Side-chain chemistry at the interface of a minibinder and an EVE domain-containing protein

The starting design was a 94-residue minibinder modelled against an EVE domain-containing protein from Chloroflexota.

Target sequence: MFATTEENFLISSKSGLKLHGFGKKYRKRTDRMNTGDEVIYYLRDKKRWCAVSEIETAAFEDSSPIWLSSPRGEDFRYRVRMNPKVILDEEQYVDASLVAPTLDYLKRWPLELWNLAFIEDLHLLPQKDFRFIEGEINRAKNA

Starting binder sequence: MSKRFVREANGKKVEVEVIYHEEENTFTVRVYIDGEKVFEGRAPYGDLSITEYKGVKVIQVPSDEPDEWIVYVLVEGDVVSILYDKEDVEEYEQ

Predicted complex (target, then binder):
């Protein structure tokens, strides 16, 4: 799961959701990404799921601008190219607040802290959780 | 070997010191708020740890990567997150 902001998601979505970037903090995890790895997108500022894609390329470095905000000079230089499968419009976004507390990923988290479990930019979800959320996104797209 | 991360939460200086124990391949974490130590403990193995002291919550979680951890420091509704491993202390040792 890629966790991002609505602002950054909309910028990437306007360019076809073809690219995602990670900061220095995630370098090791981005190096382990493989072509065909499945991804869901989470908007942490909206608490909503908004897209499904898969990784198209191995990670590469590119320090060119990708988004508008760069806290502490962060350029999100660890990039992967994406092959989008479903991109929701804002009215279709899936509200995570009713479902997230029931996920296996959050089993050990206190219910009042579930938002904190999604604060990082990158999360490896259990396959069961991934398929459930993917199903919700697909239903929202076709509704 | 150790590394200190400096952040800010709710207008307060948050310092997180991670101390690597080579013999055990584990860390001790220390947390300071405006210079006052509010937490010291070992990084958990395979489980989540939550402690609270003077309104500051310290949450430690193993990362998805082996031998990597995340510490969250909650200060009055604001949060700092630090992802760290052995490489962080090796890069900072001079």
């Amino acid at each position: 799961m890629f966790a991002t902001t609505e602002e950054n998601f909309l910028i990437s979505s306007k360019s076809g959701l073809k690219l995602h970037g990670f900061g220095k903090k995630y370098r090791k995890r981005t190096d382990r990404m493989n072509t065909g790895d499945e991804v869901i997108y989470y908007l942490r500022d909206k608490k909503r799921w908004c897209a499904v894609s898969e990784i198209e390329t191995a990670a590469f470095e590119d320090s060119s601008p990708i988004w508008l905000s760069s806290p502490r000079g962060e350029d999100f230089r660890y990039r992967v190219r994406m092959n989008p499968k479903v991109i929701l419009d804002e009215e279709q976004y899936v509200d995570a607040s009713l479902v997230a507390p029931t996920l296996d990923y959050l089993k050990r988290w206190p219910l009042e802290l579930w938002n904190l479990a999604f604060i990082e930019d990158l999360h490896l979800l259990p396959q069961k959780d991934f398929r459930f959320i993917e199903g919700e996104i697909n239903r929202a797209k076709n509704a | 070997m150790s590394k200190r991360f400096v952040r800010e939460a709710n207008g307060k200086k948050v310092e997180v010191e991670v101390i690597y124990h080579e013999e055990e391949n584990t860390f001790t974490v220390r947390v300071y708020i405006d210079g006052e130590k509010v937490f010291e403990g070992r990084a958990p193995y395979g489980d989540l740890s939550i402690t609270e002291y003077k309104g500051v919550k310290v949450i430690q979680v193993p990362s998805d990567e082996p031998d990597e951890w995340i510490v969250y420091v909650l200060v009055e509704g604001d949060v700092v997150s630090i992802l760290y491993d052995k490489e962080d202390v090796e890069e900072y040792e001079q």

The binder's strands and adjoining loops lay across a hydrophobic patch and a basic helix on the target. At the patch, binder Leu48, Ile59, Val61 and Tyr72 packed on target Trp109, while Leu74 and Val79 met target Leu116. Along the helix, binder Glu65, Glu68, Asp85 and Glu87 formed salt bridges with target residues including Lys28, Arg29 and Arg32.

All structures and effects on binding described here were computed, not measured. Each trial introduced one or more substitutions into the current lead, the best binder up to that point, and was compared with it.

Trial 1. L83M was predicted to improve binding. The binder's strand residue Leu83 had packed only on target Lys25, whereas methionine also reached target Tyr26, Arg29 and Glu120. Its longer, unbranched side chain probably fitted better among the aromatic ring and the hydrocarbon stems of the charged residues. This variant became the current lead.

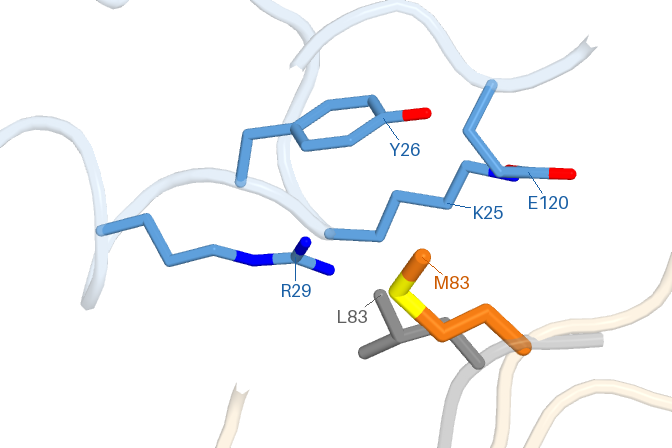
L83M beside target Lys25, Tyr26, Arg29 and Glu120, with the old side chain in gray, the new one in orange and target residues in blue. The close-ups each come from a single predicted structure, whose polar contacts are dashed; the text counts only contacts that most of the models share.

Trial 2. With M83E, predicted affinity was lower. Glutamate formed a salt bridge with target Arg29, but gave up the packing on Tyr26 and sat close to the like charge of target Glu120. Binder Glu68 also lost its own bridge to Arg29, so the new pairing apparently just replaced an existing one. Met83 stayed.

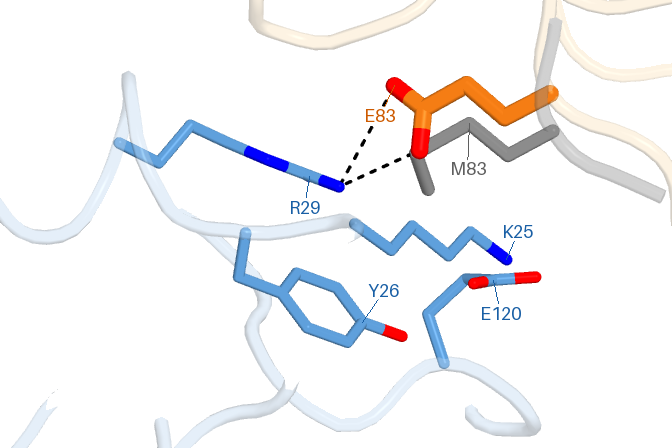
M83E with target Lys25, Tyr26, Arg29 and Glu120.

Trial 3. I70Y left predicted binding about the same. On its strand, Ile70 had packed against target Glu120. Tyrosine kept that contact, reached target Lys25 and hydrogen-bonded to Arg29, but binder Asp64 lost its hydrogen bond to the backbone of target Leu124. Gains and losses may have cancelled, and Ile70 was retained.

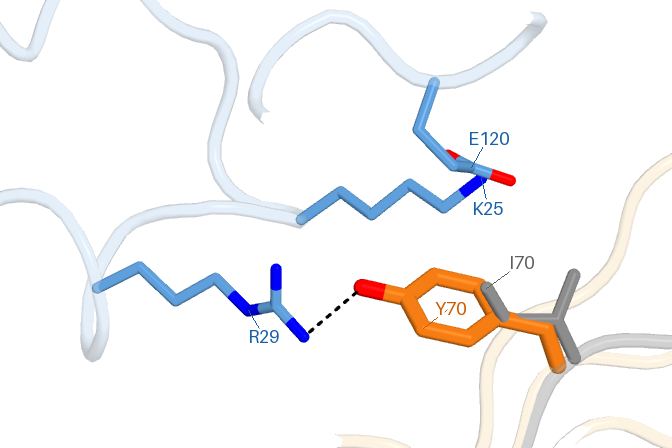
I70Y with target Lys25, Arg29 and Glu120.

Trial 4. By the model, Y72I was about as likely to bind as the current lead. Tyr72, on the same strand, had rested on target Trp109 and Ile119, while the smaller isoleucine only grazed these and Leu116. The aromatic ring therefore seemed dispensable, though the substitution was not adopted.

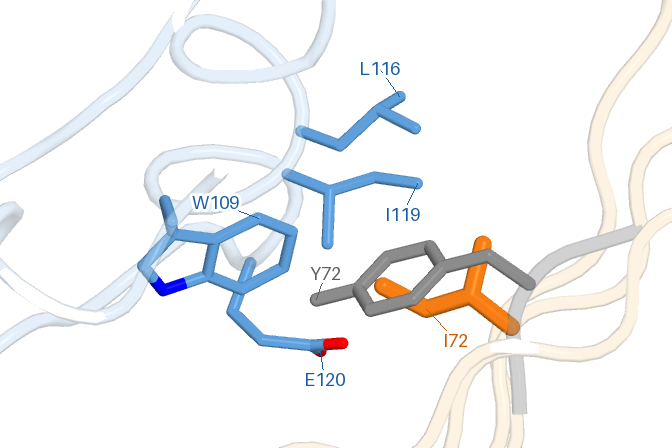
Y72I with target Trp109, Leu116, Ile119 and Glu120.

Trial 5. D64Q+S81V raised predicted affinity. In the binder loop, Gln64 preserved aspartate's hydrogen bond to the backbone of target Leu124 and also packed on that residue. On a strand, Val81 exchanged serine's hydrogen bond to target Glu120 for hydrophobic contact with Ile119, which binder Tyr72 no longer packed on. Either added contact could have helped, and both substitutions were carried forward.

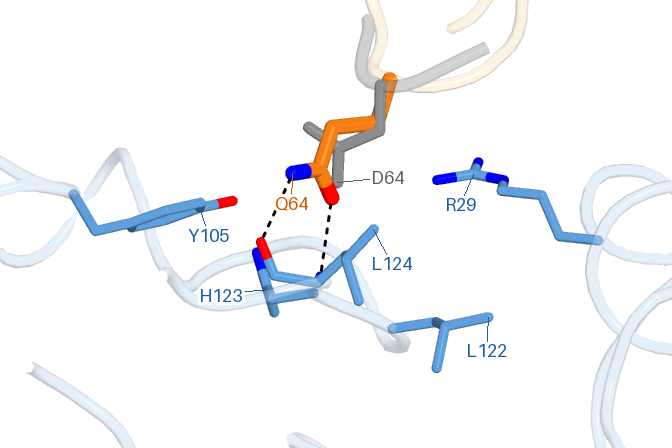
D64Q with target Arg29, Tyr105, Leu122, His123 and Leu124.

Trial 6. S63G+E91Q was less likely to bind, by the model. Loop residue Ser63 had only brushed target Arg29 and Glu120, and glycine made no lasting contact; neither did position 91, before or after. Elsewhere, binder Asp47 lost its salt bridge to target Arg108. Glycine may have loosened the loop, but the local contacts explained little, and the pair was dropped.

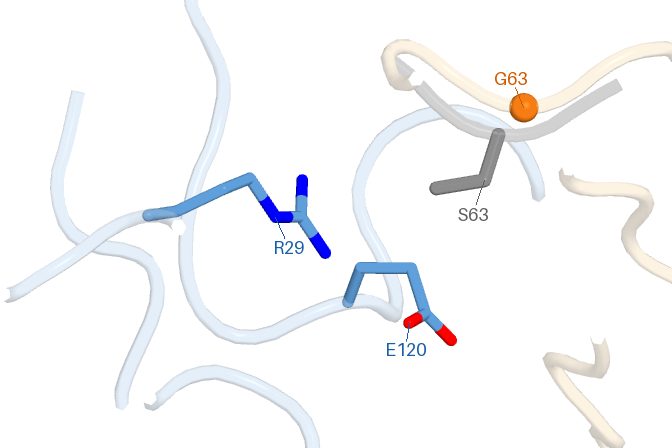
S63G with target Arg29 and Glu120.

Trial 7. E65Q was predicted to impair binding greatly. Loop residue Glu65 had packed on target Lys28 and Arg29 and formed a salt bridge with Arg32. Glutamine, similar in shape but neutral, still packed on Arg29 and offered Arg32 a hydrogen bond instead. Binder Asp88 also lost its bridge to target Lys25. Negative charge appeared important beside this basic helix, and Glu65 stayed.

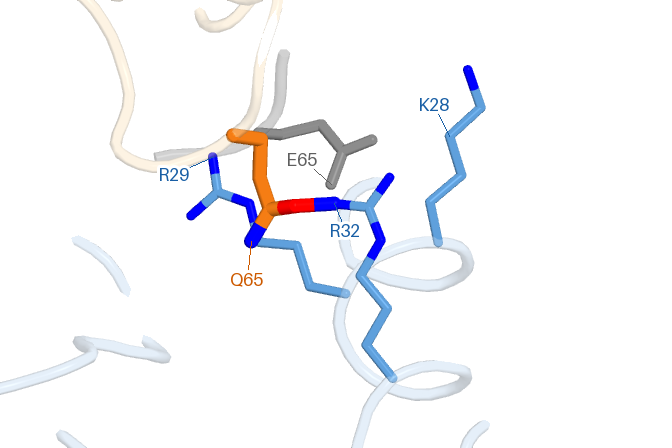
E65Q with target Lys28, Arg29 and Arg32.

Trial 8. Predicted affinity fell sharply with P66Y. Proline had scarcely touched target Arg32, whereas tyrosine packed on Arg29, Arg32 and Leu124. However, binder Gln64 lost both its packing and its hydrogen bond at target Leu124. The bulky ring may have displaced Gln64, or the loop may have needed proline's rigidity. Pro66 was kept.

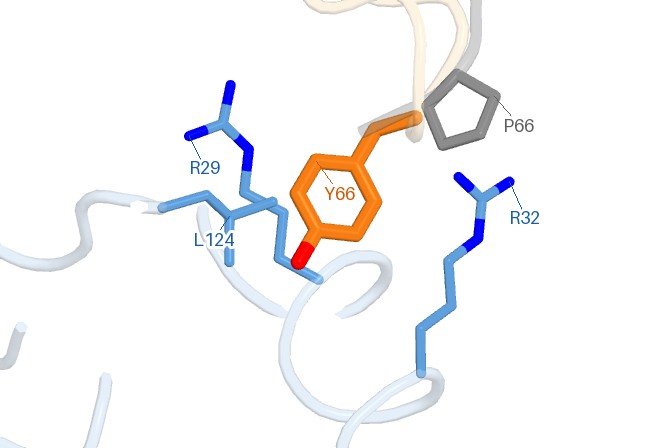
P66Y with target Arg29, Arg32 and Leu124, the old binder laid onto the new pose.

Trial 9. E68K+E87T lowered predicted affinity. Glu68, in a loop, had paired with target Arg29, and Glu87, in the binder's helix, with target Arg27 and Lys28. Lys68 merely grazed target Lys25, Thr87 had no stable contact, and binder Glu65 lost its bridge to target Arg32. Making the binder more positive opposite a basic surface was a plausible cause, though the two effects could not be separated. Neither substitution was kept.

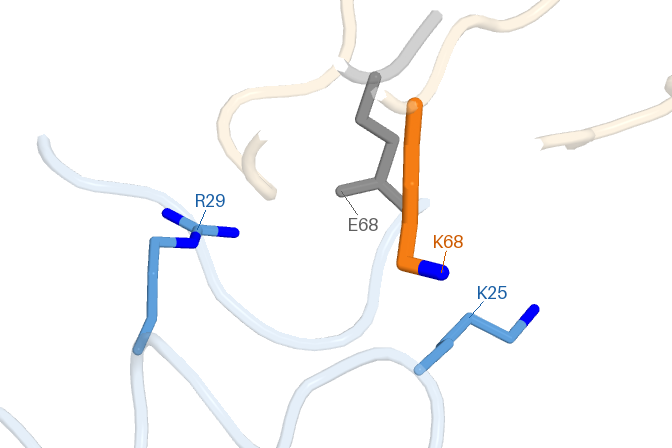
E68K with target Lys25 and Arg29.

Trial 10. The model made I59L less likely to bind. Both isomers packed on target Trp109 from the strand. Around them, binder Val61 and Tyr72 gained packing, but Ile50 lost contact with target Pro110 and Leu74 with target Leu116. Moving the side-chain branch perhaps disturbed the fit across the patch, so Ile59 remained.

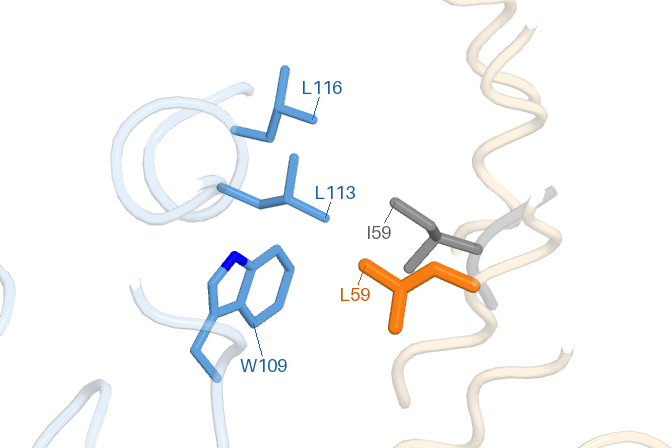
I59L with target Trp109, Leu113 and Leu116.

Trial 11. I70M+M83A was predicted to weaken binding. Met70 packed on target Glu120 much as isoleucine had. Ala83, however, lost methionine's packing on target Tyr26 and Glu120, along with its backbone hydrogen bond to Lys25. The shortened side chain was the likelier cause, although it was not tested alone. The current lead stood.

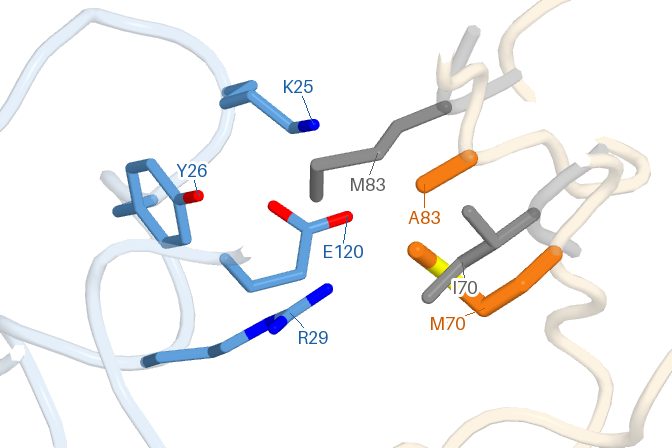
M83A and I70M with target Lys25, Tyr26, Arg29 and Glu120.

Trial 12. For S63K+E68H, predicted affinity was far lower. Lys63 lost serine's light touch on the target, and His68 replaced the salt bridge to target Arg29 with packing and a hydrogen bond. Binder Gln64 also let go of target Leu124. A more positive, rearranged loop may have fitted poorly here, and both substitutions were discarded.

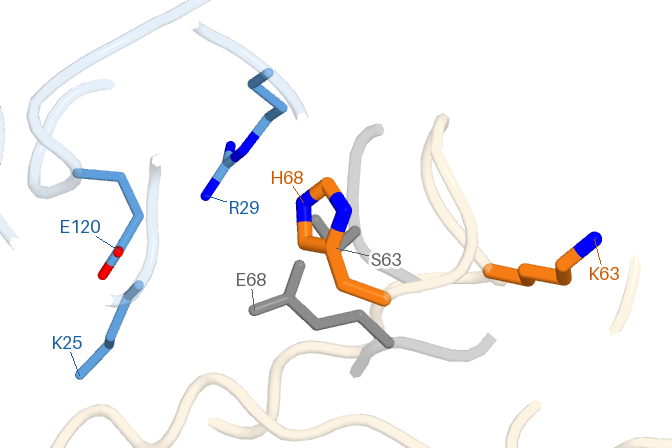
E68H and S63K with target Lys25, Arg29 and Glu120.

Trial 13. Q64N+I70L was much less likely to bind, by the model. The shorter Asn64 kept glutamine's contacts with target Leu124, while Leu70 nearly lost isoleucine's contact with target Glu120. Binder Met83 and Asp88 lost their polar links to target Lys25, though other contacts appeared. These modest shifts did not readily explain so large a drop. The current lead was unchanged.

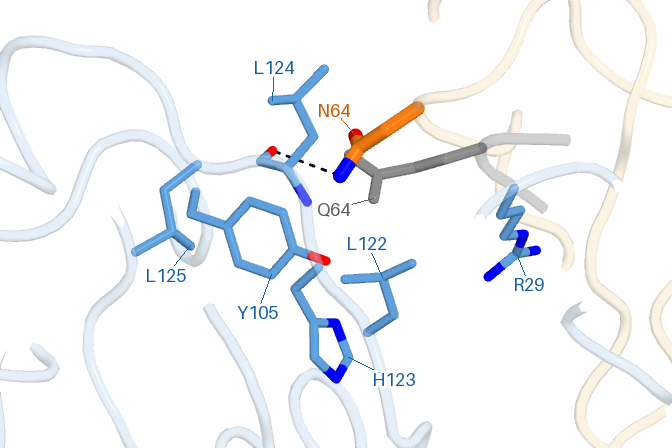
Q64N with target Arg29, Tyr105, Leu122, His123 and Leu124.

Trial 14. V61M+Y72K was predicted to strengthen binding. Strand residue Val61 had by then only skimmed target Trp109, and the longer methionine packed against it. Lys72 traded tyrosine's packing on target Trp109 and Leu116 for a hydrogen bond to the Leu116 backbone and a salt bridge with Glu120. The pair may have divided the work, one covering the ring and the other satisfying nearby polar groups. Both entered the current lead.

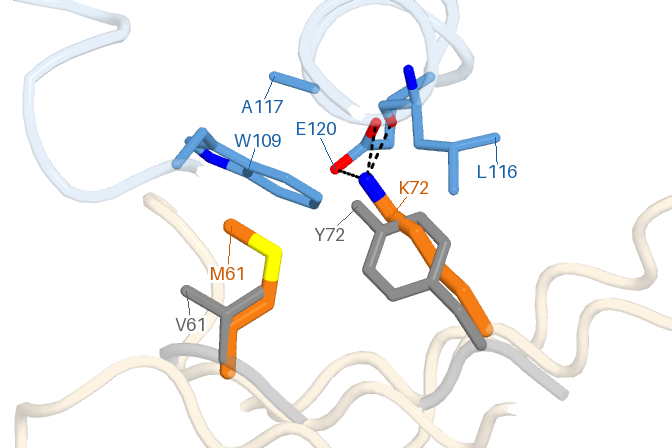
Y72K and V61M with target Trp109, Leu116, Ala117 and Glu120.

Trial 15. E68M made little difference to predicted affinity. Methionine gave up the salt bridge to target Arg29 and packed on target Lys25 instead. That bridge thus seemed replaceable, suggesting that its loss alone did not account for trials 9 and 12. Glu68 was nevertheless retained.

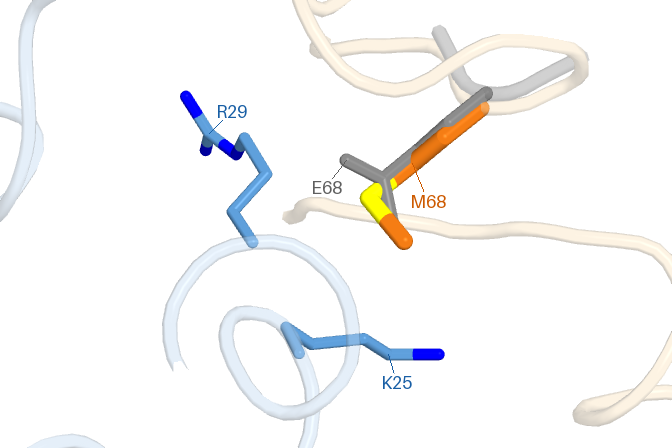
E68M with target Lys25 and Arg29.

Trial 16. Q64M+M83D was predicted to impair binding severely. Met64 packed on target Arg29, Leu122 and Leu124, but its side chain could not supply glutamine's hydrogen bond. Asp83 paired with target Arg29 and lost the Tyr26 packing, as glutamate had, while binder Asp85 and Asp88 lost their bridges to target Lys25. Either substitution could have been responsible, and neither was kept.

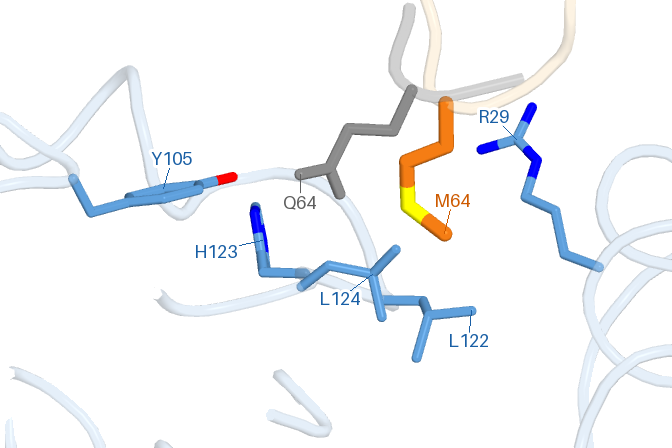
Q64M with target Arg29, Tyr105, Leu122, His123 and Leu124.

Trial 17. With L48D, the binder was far less likely to bind, by the model. Loop residue Leu48 had packed on target Trp109, which aspartate hardly reached. A short, charged side chain probably left the ring poorly covered and was itself costly to keep beside a hydrophobic surface. Leu48 stayed.

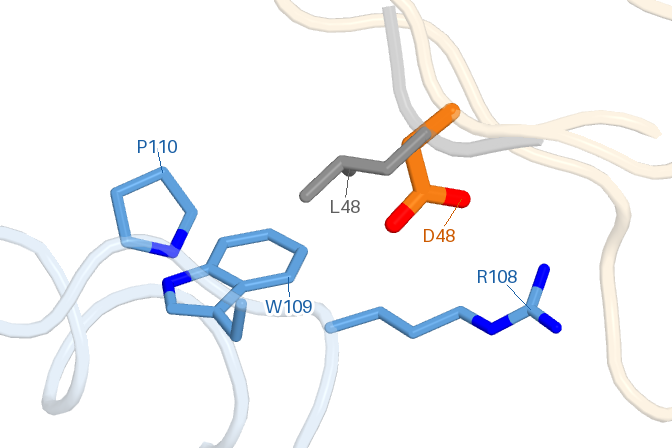
L48D with target Arg108, Trp109 and Pro110.

The best design overall came from trial 14 and carried V61M+D64Q+Y72K+S81V+L83M. Its modelled interface was confident, and its predicted affinity was far higher than that of the starting design.

Final binder sequence: MSKRFVREANGKKVEVEVIYHEEENTFTVRVYIDGEKVFEGRAPYGDLSITEYKGVKVIQMPSQEPDEWIVKVLVEGDVVVIMYDKEDVEEYEQ

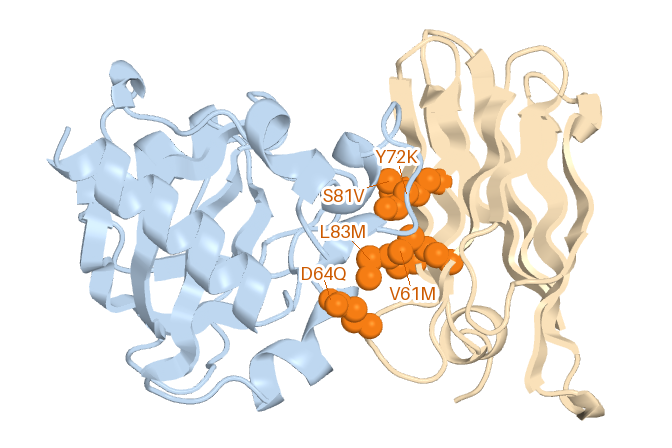
The final complex, with the target in pale blue, the binder in pale orange and side chains that differ from the start as orange spheres.

At the target's hydrophobic patch, the predictions favored well-fitted nonpolar side chains: binder Leu48, Ile59 and Met61 on target Trp109, and binder Val81 on target Ile119. Beside the patch, they favored binder Lys72 pairing with target Glu120. Position 64 did best as glutamine, which both packed on target Leu124 and hydrogen-bonded to its backbone. Support for positions 61, 64, 72 and 81 came from paired substitutions.

At the basic helix, the predictions favored a negative charge at binder position 65, facing target Arg32, and methionine at 83, against target Lys25 and Tyr26. Binder Asp85, Glu87, Asp88 and Glu91 supplied further salt bridges, while position 68 tolerated methionine and position 70 tyrosine. The changes to avoid, by the model, were an acid at 48 or 83, a neutral amide at 65, leucine at 59, tyrosine in place of Pro66 and, less certainly, basic residues at 63 or 68.